# Substitutions in a minibinder against YceD

The target is the 23S rRNA accumulation protein YceD from Gammaproteobacteria.

Target sequence: MKQLPEKVALDKAINGQRLYQGQIELCQMTRLVDMLADCEGVVEFSIQFERADRIPGKAQVKVKTNLPLICTISRKRYLMPVDIDSSIGFINDLAYEELLDVGMEASWFEDGYVNLPEIIEDELILIVPDVPFDETVTDGDDSDQQDDNDLPAQKENPFSVLESLKQDLK

Starting binder sequence: GKIYKFYIELLYELKDIFKEFLEYVEKNGKDPEKYEKMFKFIEEFIAKFKEIRKNPDENEEIAEKKLQRLLRFLAKFLIRFIRR

Computed backbone of the complex, before any changes:
């Protein structure tokens, strides 16, 4: 897809209050697809750049897709729906992090440029569960969930991406 | 409290990541400017966590949300540099 540039001058995008929207193939997200069952599908996105008072800039980022995953219990492919609507603050110094509005997420940038596919892909990578589970497979009555580690850890483990990253470094 | 347990878990994760990153750099000996920035970022990140512990927000729920936001930010930063 050619509608999502990899090098956008942040100050120009902010001053122009630029809107980027469209679709990108899931297969083009090379950092994400290794975490998925396959890369079939599209990602719908919208990035609306906005002026910010105390930080270099911000954007409203919307992402809609279905991530193909393998359920740990049934071992079957299923689609996990994703509907992200995030306020993102662009920062190039950690001193700005404390100036972010409540509910705003940080995104690092260097040399005055942002990479739009990278922003979208980061949000999707963070959402992928460490232990995928298709909730339609179990209604709670037919499940002999002897393995409590899978379900509670997945819902309450905000560090799942960091655990995956530690494995990459080994 | 709940915020205390979350802070402990997060500190363990940060120390693990810092240790793994140091070992990675030692084994690969790559672009020193790239790794120097990464080390500085991680050190500043740890210092920020310590400051939050010293001066916790008045509301424990808000404090937890700010720490979780900082963790997600760290994850995004590191993923960009390591996974490319």
């Amino acid at each position: 897809m050619k509608q999502l540039p990899e090098k956008v001058a942040l100050d120009k995008a902010i001053n122009g209050q630029r809107l980027y929207q469209g679709q990108i193939e899931l297969c083009q997200m090379t950092r994400l697809v290794d975490m998925l069952a396959d890369c079939e599908g599209v990602v719908e996105f919208s990035i609306q750049f906005e002026r910010a008072d105390r930080i270099p800039g911000k954007a409203q980022v919307k992402v809609k897709t279905n991530l193909p995953l393998i359920c740990t219990i049934s071992r079957k492919r299923y689609l996990m729906p994703v509907d992200i609507d995030s306020s993102i603050g662009f920062i190039n110094d950690l001193a700005y992090e404390e100036l972010l509005d409540v509910g705003m997420e940080a995104s690092w940038f260097e040399d005055g440029y942002v990479n739009l596919p990278e922003i979208i892909e980061d949000e999707l990578i963070l959402i992928v569960p460490d232990v995928p589970f298709d909730e339609t497979v179990t209604d709670g009555d037919d499940s002999d969930q002897q393995d409590d580690n899978d379900l509670p850890a997945q819902k309450e483990n905000p560090f799942s991406v960091l655990e995956s990253l530690k494995q990459d470094l080994k | 409290g709940k915020i205390y347990k979350f802070y402990i878990e997060l500190l363990y994760e940060l120390k693990d990541i810092f240790k793994e990153f140091l070992e990675y750099v030692e084994k690969n000996g790559k672009d020193p400017e790239k790794y120097e920035k990464m080390f500085k970022f991680i050190e500043e990140f740890i210092a920020k966590f310590k400051e939050i512990r010293k001066n916790p927000d008045e509301n424990e729920e808000i404090a937890e949300k700010k720490l979780q936001r900082l963790l997600r930010f760290l994850a995004k930063f590191l993923i960009r540099f390591i996974r490319r």

Every structure and binding outcome here is computed, and none is measured.

## K48S+L71K+R80F

Does K48S+L71K+R80F weaken binding relative to its parent, the starting design?

Yes, predicted binding is far weaker. In the parent, binder K48 pairs with target E97 and E98, binder L71 rests against target P158, F159 and L162, and binder R80 forms salt bridges with target E118 and D122. The mutant cannot be placed reliably on the target, so its contacts are unknown, and no single substitution can be blamed.

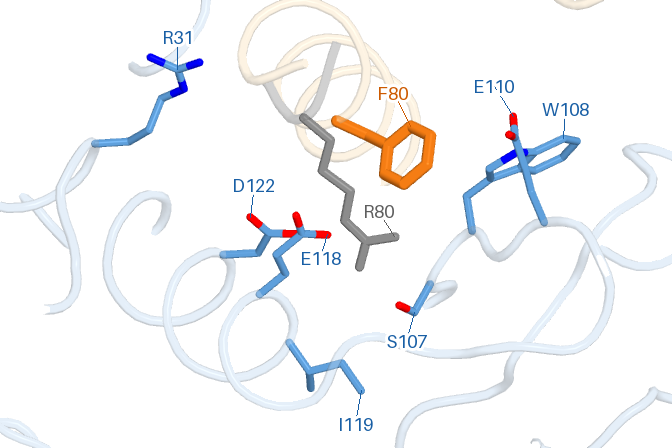
R80F is shown with the old side chain gray, the new one orange and target residues blue, including W108, E118 and D122. Each close-up shows one of several predicted models, with close polar atoms joined by dashes; the discussion ignores those that don't recur across predictions.

## M38F

Would the binder hold the target more firmly with M38F?

Yes, more firmly, according to the prediction. On binder helix 2, M38 has no lasting target contact, whereas F38 reaches target L94 and W108. The aromatic ring probably covers this hydrophobic patch better. This mutant becomes the parent.

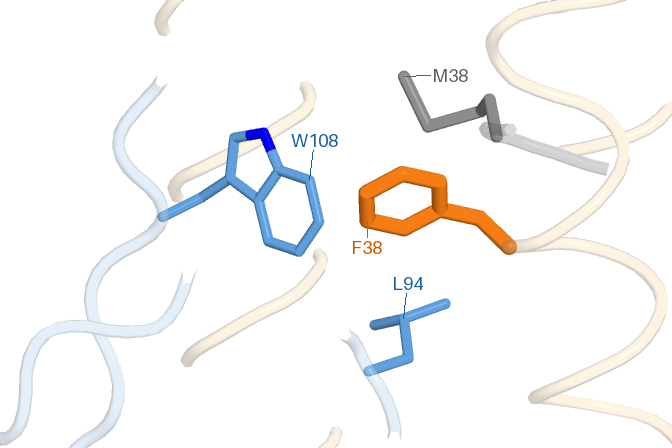
M38F is shown near target L94 and W108, with the old binder laid onto the new pose.

## L10Q+D57N+R83L

Does L10Q+D57N+R83L help or hurt?

It hurts predicted binding. Binder L83 still touches target R31 but loses arginine's hydrogen bond to target S164 and salt bridge to target D168. Binder Q10 puts a polar group against target F159, while binder loop position 57 makes no steady contact either way. The changes at 10 and 83 are both plausible causes.

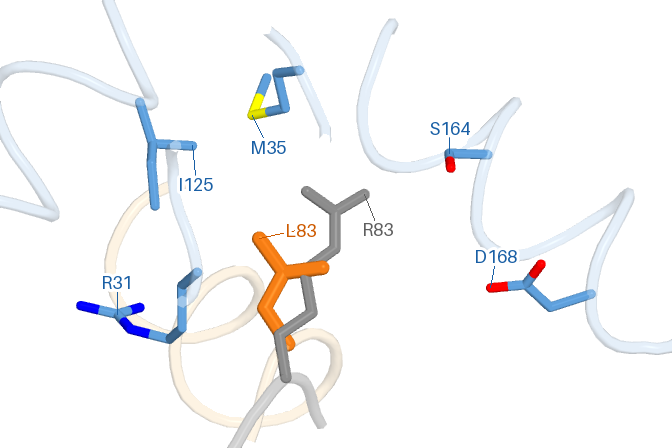
R83L is shown with target R31, S164 and D168.

## Y24D+K66R+L71I

Is it true that Y24D+K66R+L71I would impair recognition of the target?

No, recognition is predicted to improve. On binder helix 3, K66 only grazes target V102, but R66 forms a salt bridge with target E97. Binder I71 sits more fully against target P158 than leucine does in this parent, while binder D24 gives up tyrosine's contact with target L169. Elsewhere, binder Y7 gains a hydrogen bond to target N157. The gains seem to outweigh the losses, though credit cannot be divided. All three substitutions join M38F in the new parent.

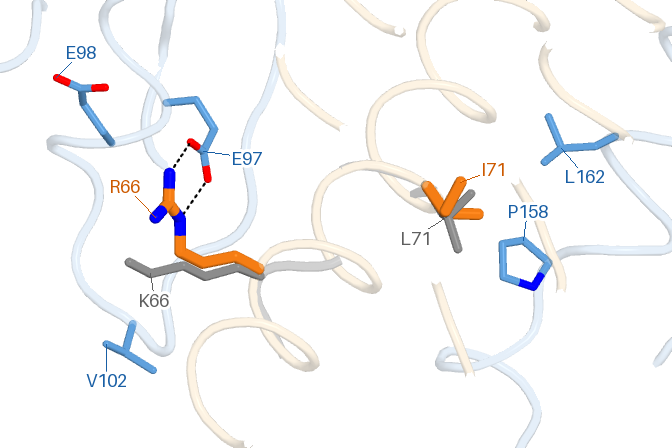
L71I and K66R are shown with target E97, V102 and P158.

## L10Q+E20L+K34L

Does L10Q+E20L+K34L make this a weaker binder?

Yes, it is modelled as weaker. On binder helix 1, L10 lies against target F159, L162 and K166, and Q10 keeps only the first two. Binder positions 20 and 34 have no steady target contact before or after. Both mutants containing L10Q fare worse, which suggests, without isolating it, that an amide suits this oily surface poorly.

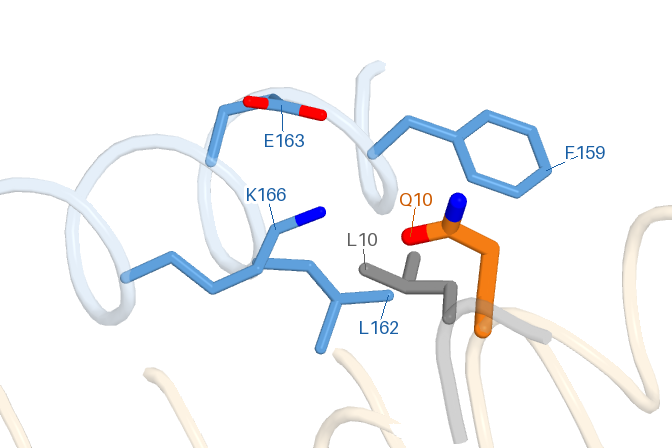
L10Q is shown with target F159, L162 and K166.

## L10V+R69A+I79V

Would L10V+R69A+I79V give the binder a firmer hold?

No, the predicted hold is far looser. Binder R69, on helix 3, pairs with target E97 and hydrogen-bonds to the backbone of target D101 and M104, whereas alanine merely brushes M104. Binder V10 loses target K166, and binder V79 loses target R31 and V161. All three side chains shrink, and each may contribute.

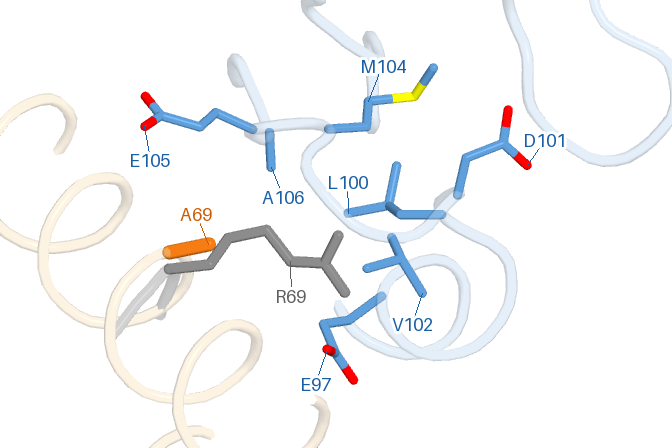
R69A is shown with target E97, D101 and M104.

## E13G

Does E13G help or hurt?

It hurts, in the prediction. Binder E13 lies near the like charge of target E163 but also forms a salt bridge with target K166. Glycine removes both interactions. The attraction may matter more than the repulsion, or glycine's flexibility may loosen helix 1.

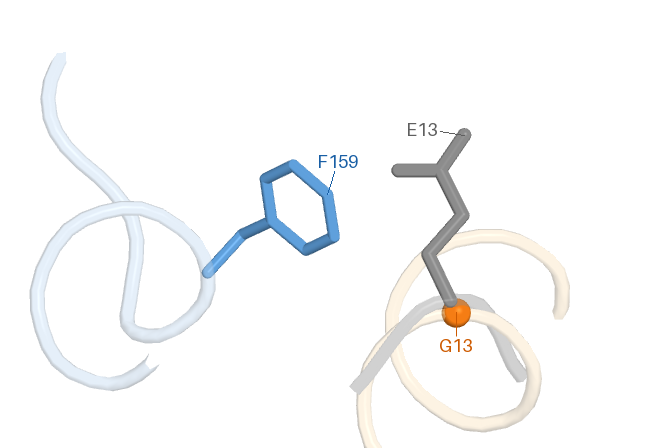
E13G is shown near target F159, with the old binder laid onto the new pose.

## I62K

Is it true that I62K would impair recognition?

Yes, predicted recognition is impaired. Binder I62, on helix 3, only skims target V102, and lysine finds no steady partner. Binder Y7 and L10 also lose some target contacts, but the small local change does not clearly explain the result.

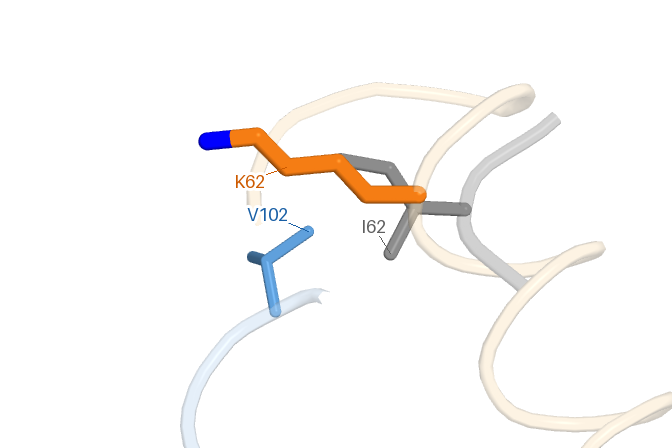
I62K is shown beside target V102.

## F41V+K48R+R83M

Does F41V+K48R+R83M weaken binding?

Yes, computed binding is far weaker. Binder F41 spans target L94 and W108, while valine reaches only W108. Binder R48 loses lysine's salt bridge to target E98 despite keeping the charge. Binder M83 retains only target R31, losing S164, L165 and D168. As with R83L, the lost polar bonds may matter, but the accompanying substitutions prevent a firm conclusion.

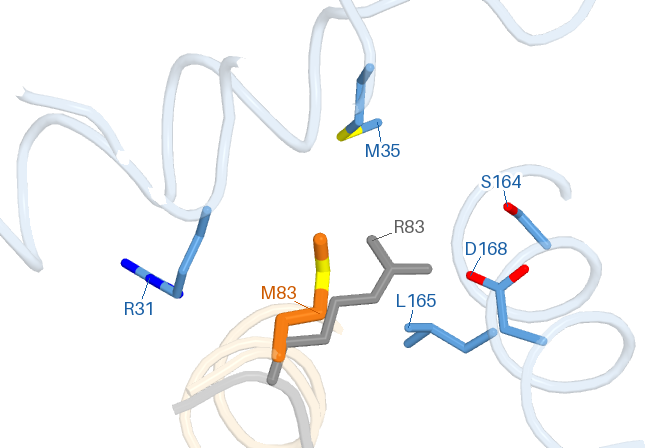
R83M is shown with target R31, S164, L165 and D168.

## Y7N

With Y7N, would the binder hold on more firmly?

No, it is expected to hold less firmly. Binder Y7 hydrogen-bonds to target N157 and lays its ring against target F159 and L162. Asparagine keeps none of these contacts. Although it can form hydrogen bonds, it is probably too short to reach from helix 1.

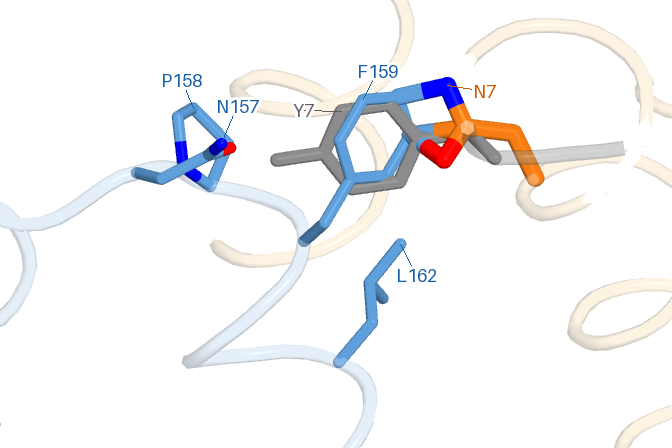
Y7N is shown with target N157, F159 and L162.

## I17Y+K65F+R72Q

Does I17Y+K65F+R72Q help or hurt?

It hurts predicted binding greatly. Binder Y17 gains a hydrogen bond to the backbone of target K166 but loses isoleucine's contacts with target L169 and K170. Binder Q72 forfeits arginine's salt bridge to target E105 and most of its packing. Binder F65 settles against target V102 and G103, where lysine hardly reaches, yet the gains apparently fail to repay the losses.

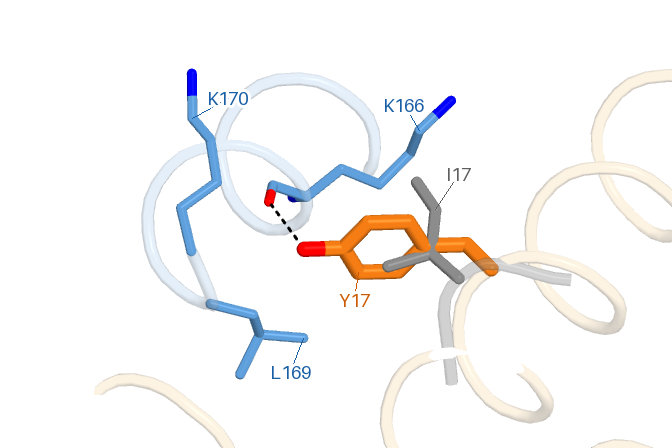
I17Y is shown with target K166, L169 and K170.

## R80P

Is it true that R80P would impair recognition?

Yes, predicted recognition is severely impaired. Binder R80 pairs with target E118 and D122 and hydrogen-bonds to target S107 and the backbone of target W108. Proline exchanges this network for a contact with target R31. It may also distort helix 3, so the loss need not reflect charge alone.

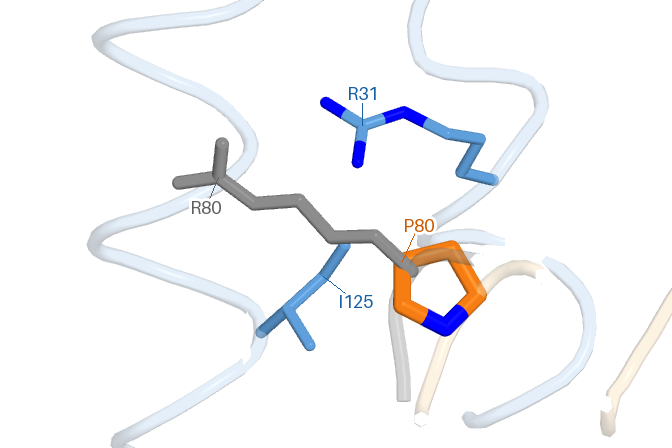
R80P is shown near target R31 and I125, with the old binder laid onto the new pose.

## F73L

Does F73L make this a weaker binder?

No, predicted binding is about unchanged. Binder L73 keeps phenylalanine's contacts with target A106, S107 and W108 while losing target I91 and L94. A smaller hydrophobic side chain seems sufficient at this helix 3 position. With no clear gain, the parent keeps F73.

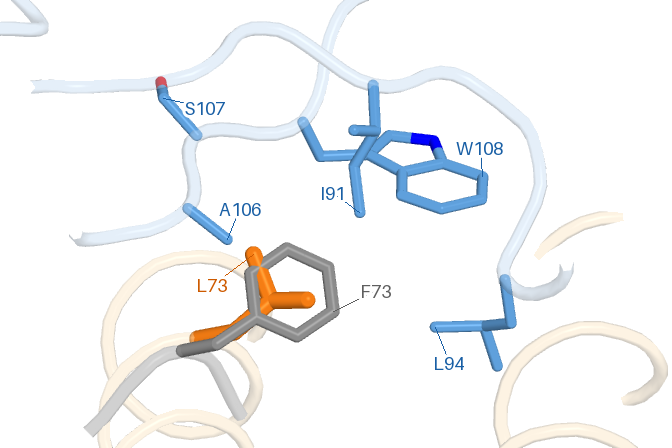
F73L is shown with target I91, L94, A106, S107 and W108.

## R69Y

Would the binder grip the target more firmly with R69Y?

No, far less firmly, by prediction. Binder Y69 touches target G103 and E105 but lacks arginine's salt bridge to target E97 and its hydrogen bonds to the backbone of target D101 and M104. This lone substitution shows that the position matters, probably because an acidic loop with exposed carbonyls suits arginine's charge and multiple hydrogen-bond donors.

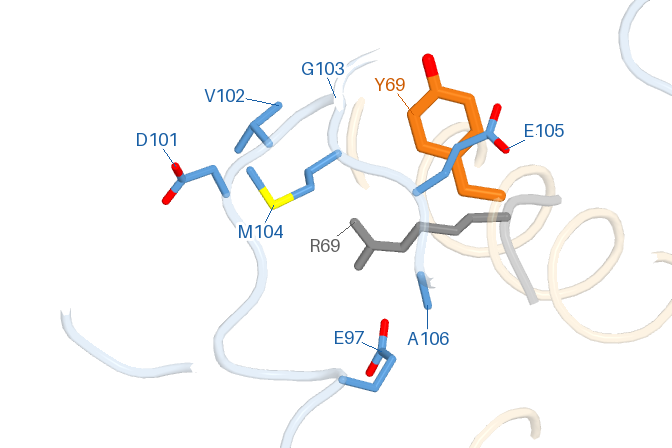
R69Y is shown with target E97, D101, G103, M104 and E105.

## R69F+I79F+R80H

Does R69F+I79F+R80H help or hurt?

It hurts modelled binding badly. Binder F69 lies against target E97, L100, E105 and A106 without arginine's polar bonds. Binder H80 hydrogen-bonds to target D122 but loses the salt bridges, and binder F79 loses target R31. The result fits the single substitutions at 69 and 80, suggesting that packing cannot replace those charged networks.

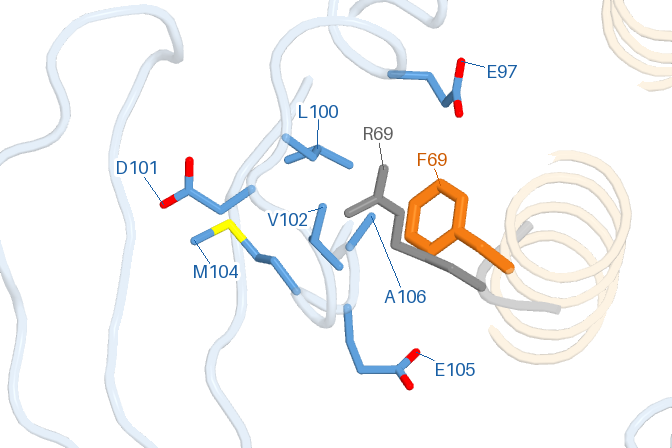
R69F is shown with target E97, L100, E105 and A106.

## The final design

The best design carries M38F+Y24D+K66R+L71I and is predicted to bind far better than the start, with a confidently modelled interface.

Final binder sequence: GKIYKFYIELLYELKDIFKEFLEDVEKNGKDPEKYEKFFKFIEEFIAKFKEIRKNPDENEEIAEKRLQRLIRFLAKFLIRFIRR

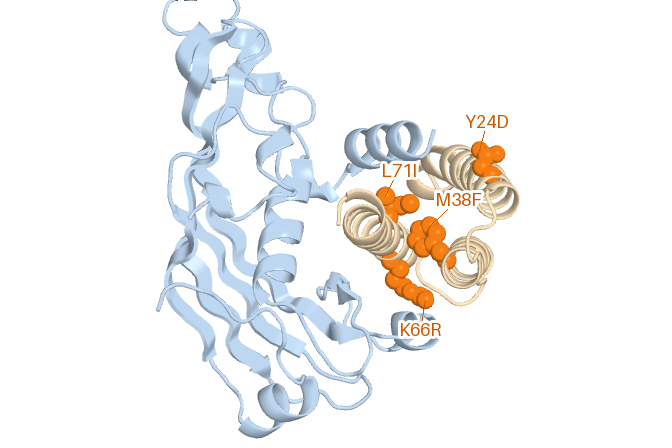
The final complex is shown with the target pale blue, the binder pale orange and side chains that differ from the start as orange spheres.

## What YceD wants from a binder

The predictions favor a positively charged helix 3 facing the target's acidic residues. The clearest cases are binder R69, at target E97 and the adjoining loop backbone, and binder R80, at target E118 and D122. Arginine at binder positions 66, 72 and 83 also appears useful, although that evidence comes from combined substitutions.

They also favor hydrophobic cover on two target patches. Around target F159 and L162, binder Y7 supplies a ring and a hydrogen bond, L10 adds nonpolar packing, and nearby binder E13 pairs with target K166. At target L94 and W108, binder F41 and F73 provide the cover, with leucine tolerated at 73. Binder F38 improves the prediction when introduced, though it has no steady target contact in the final model.

The predictions disfavor replacing the bridging arginines with neutral side chains, putting proline at binder position 80 or glycine at 13, shortening binder Y7, and placing lysine at 62. Polar replacements for binder L10 also look unpromising. New packing does not appear to repay the loss of a network of salt bridges and hydrogen bonds.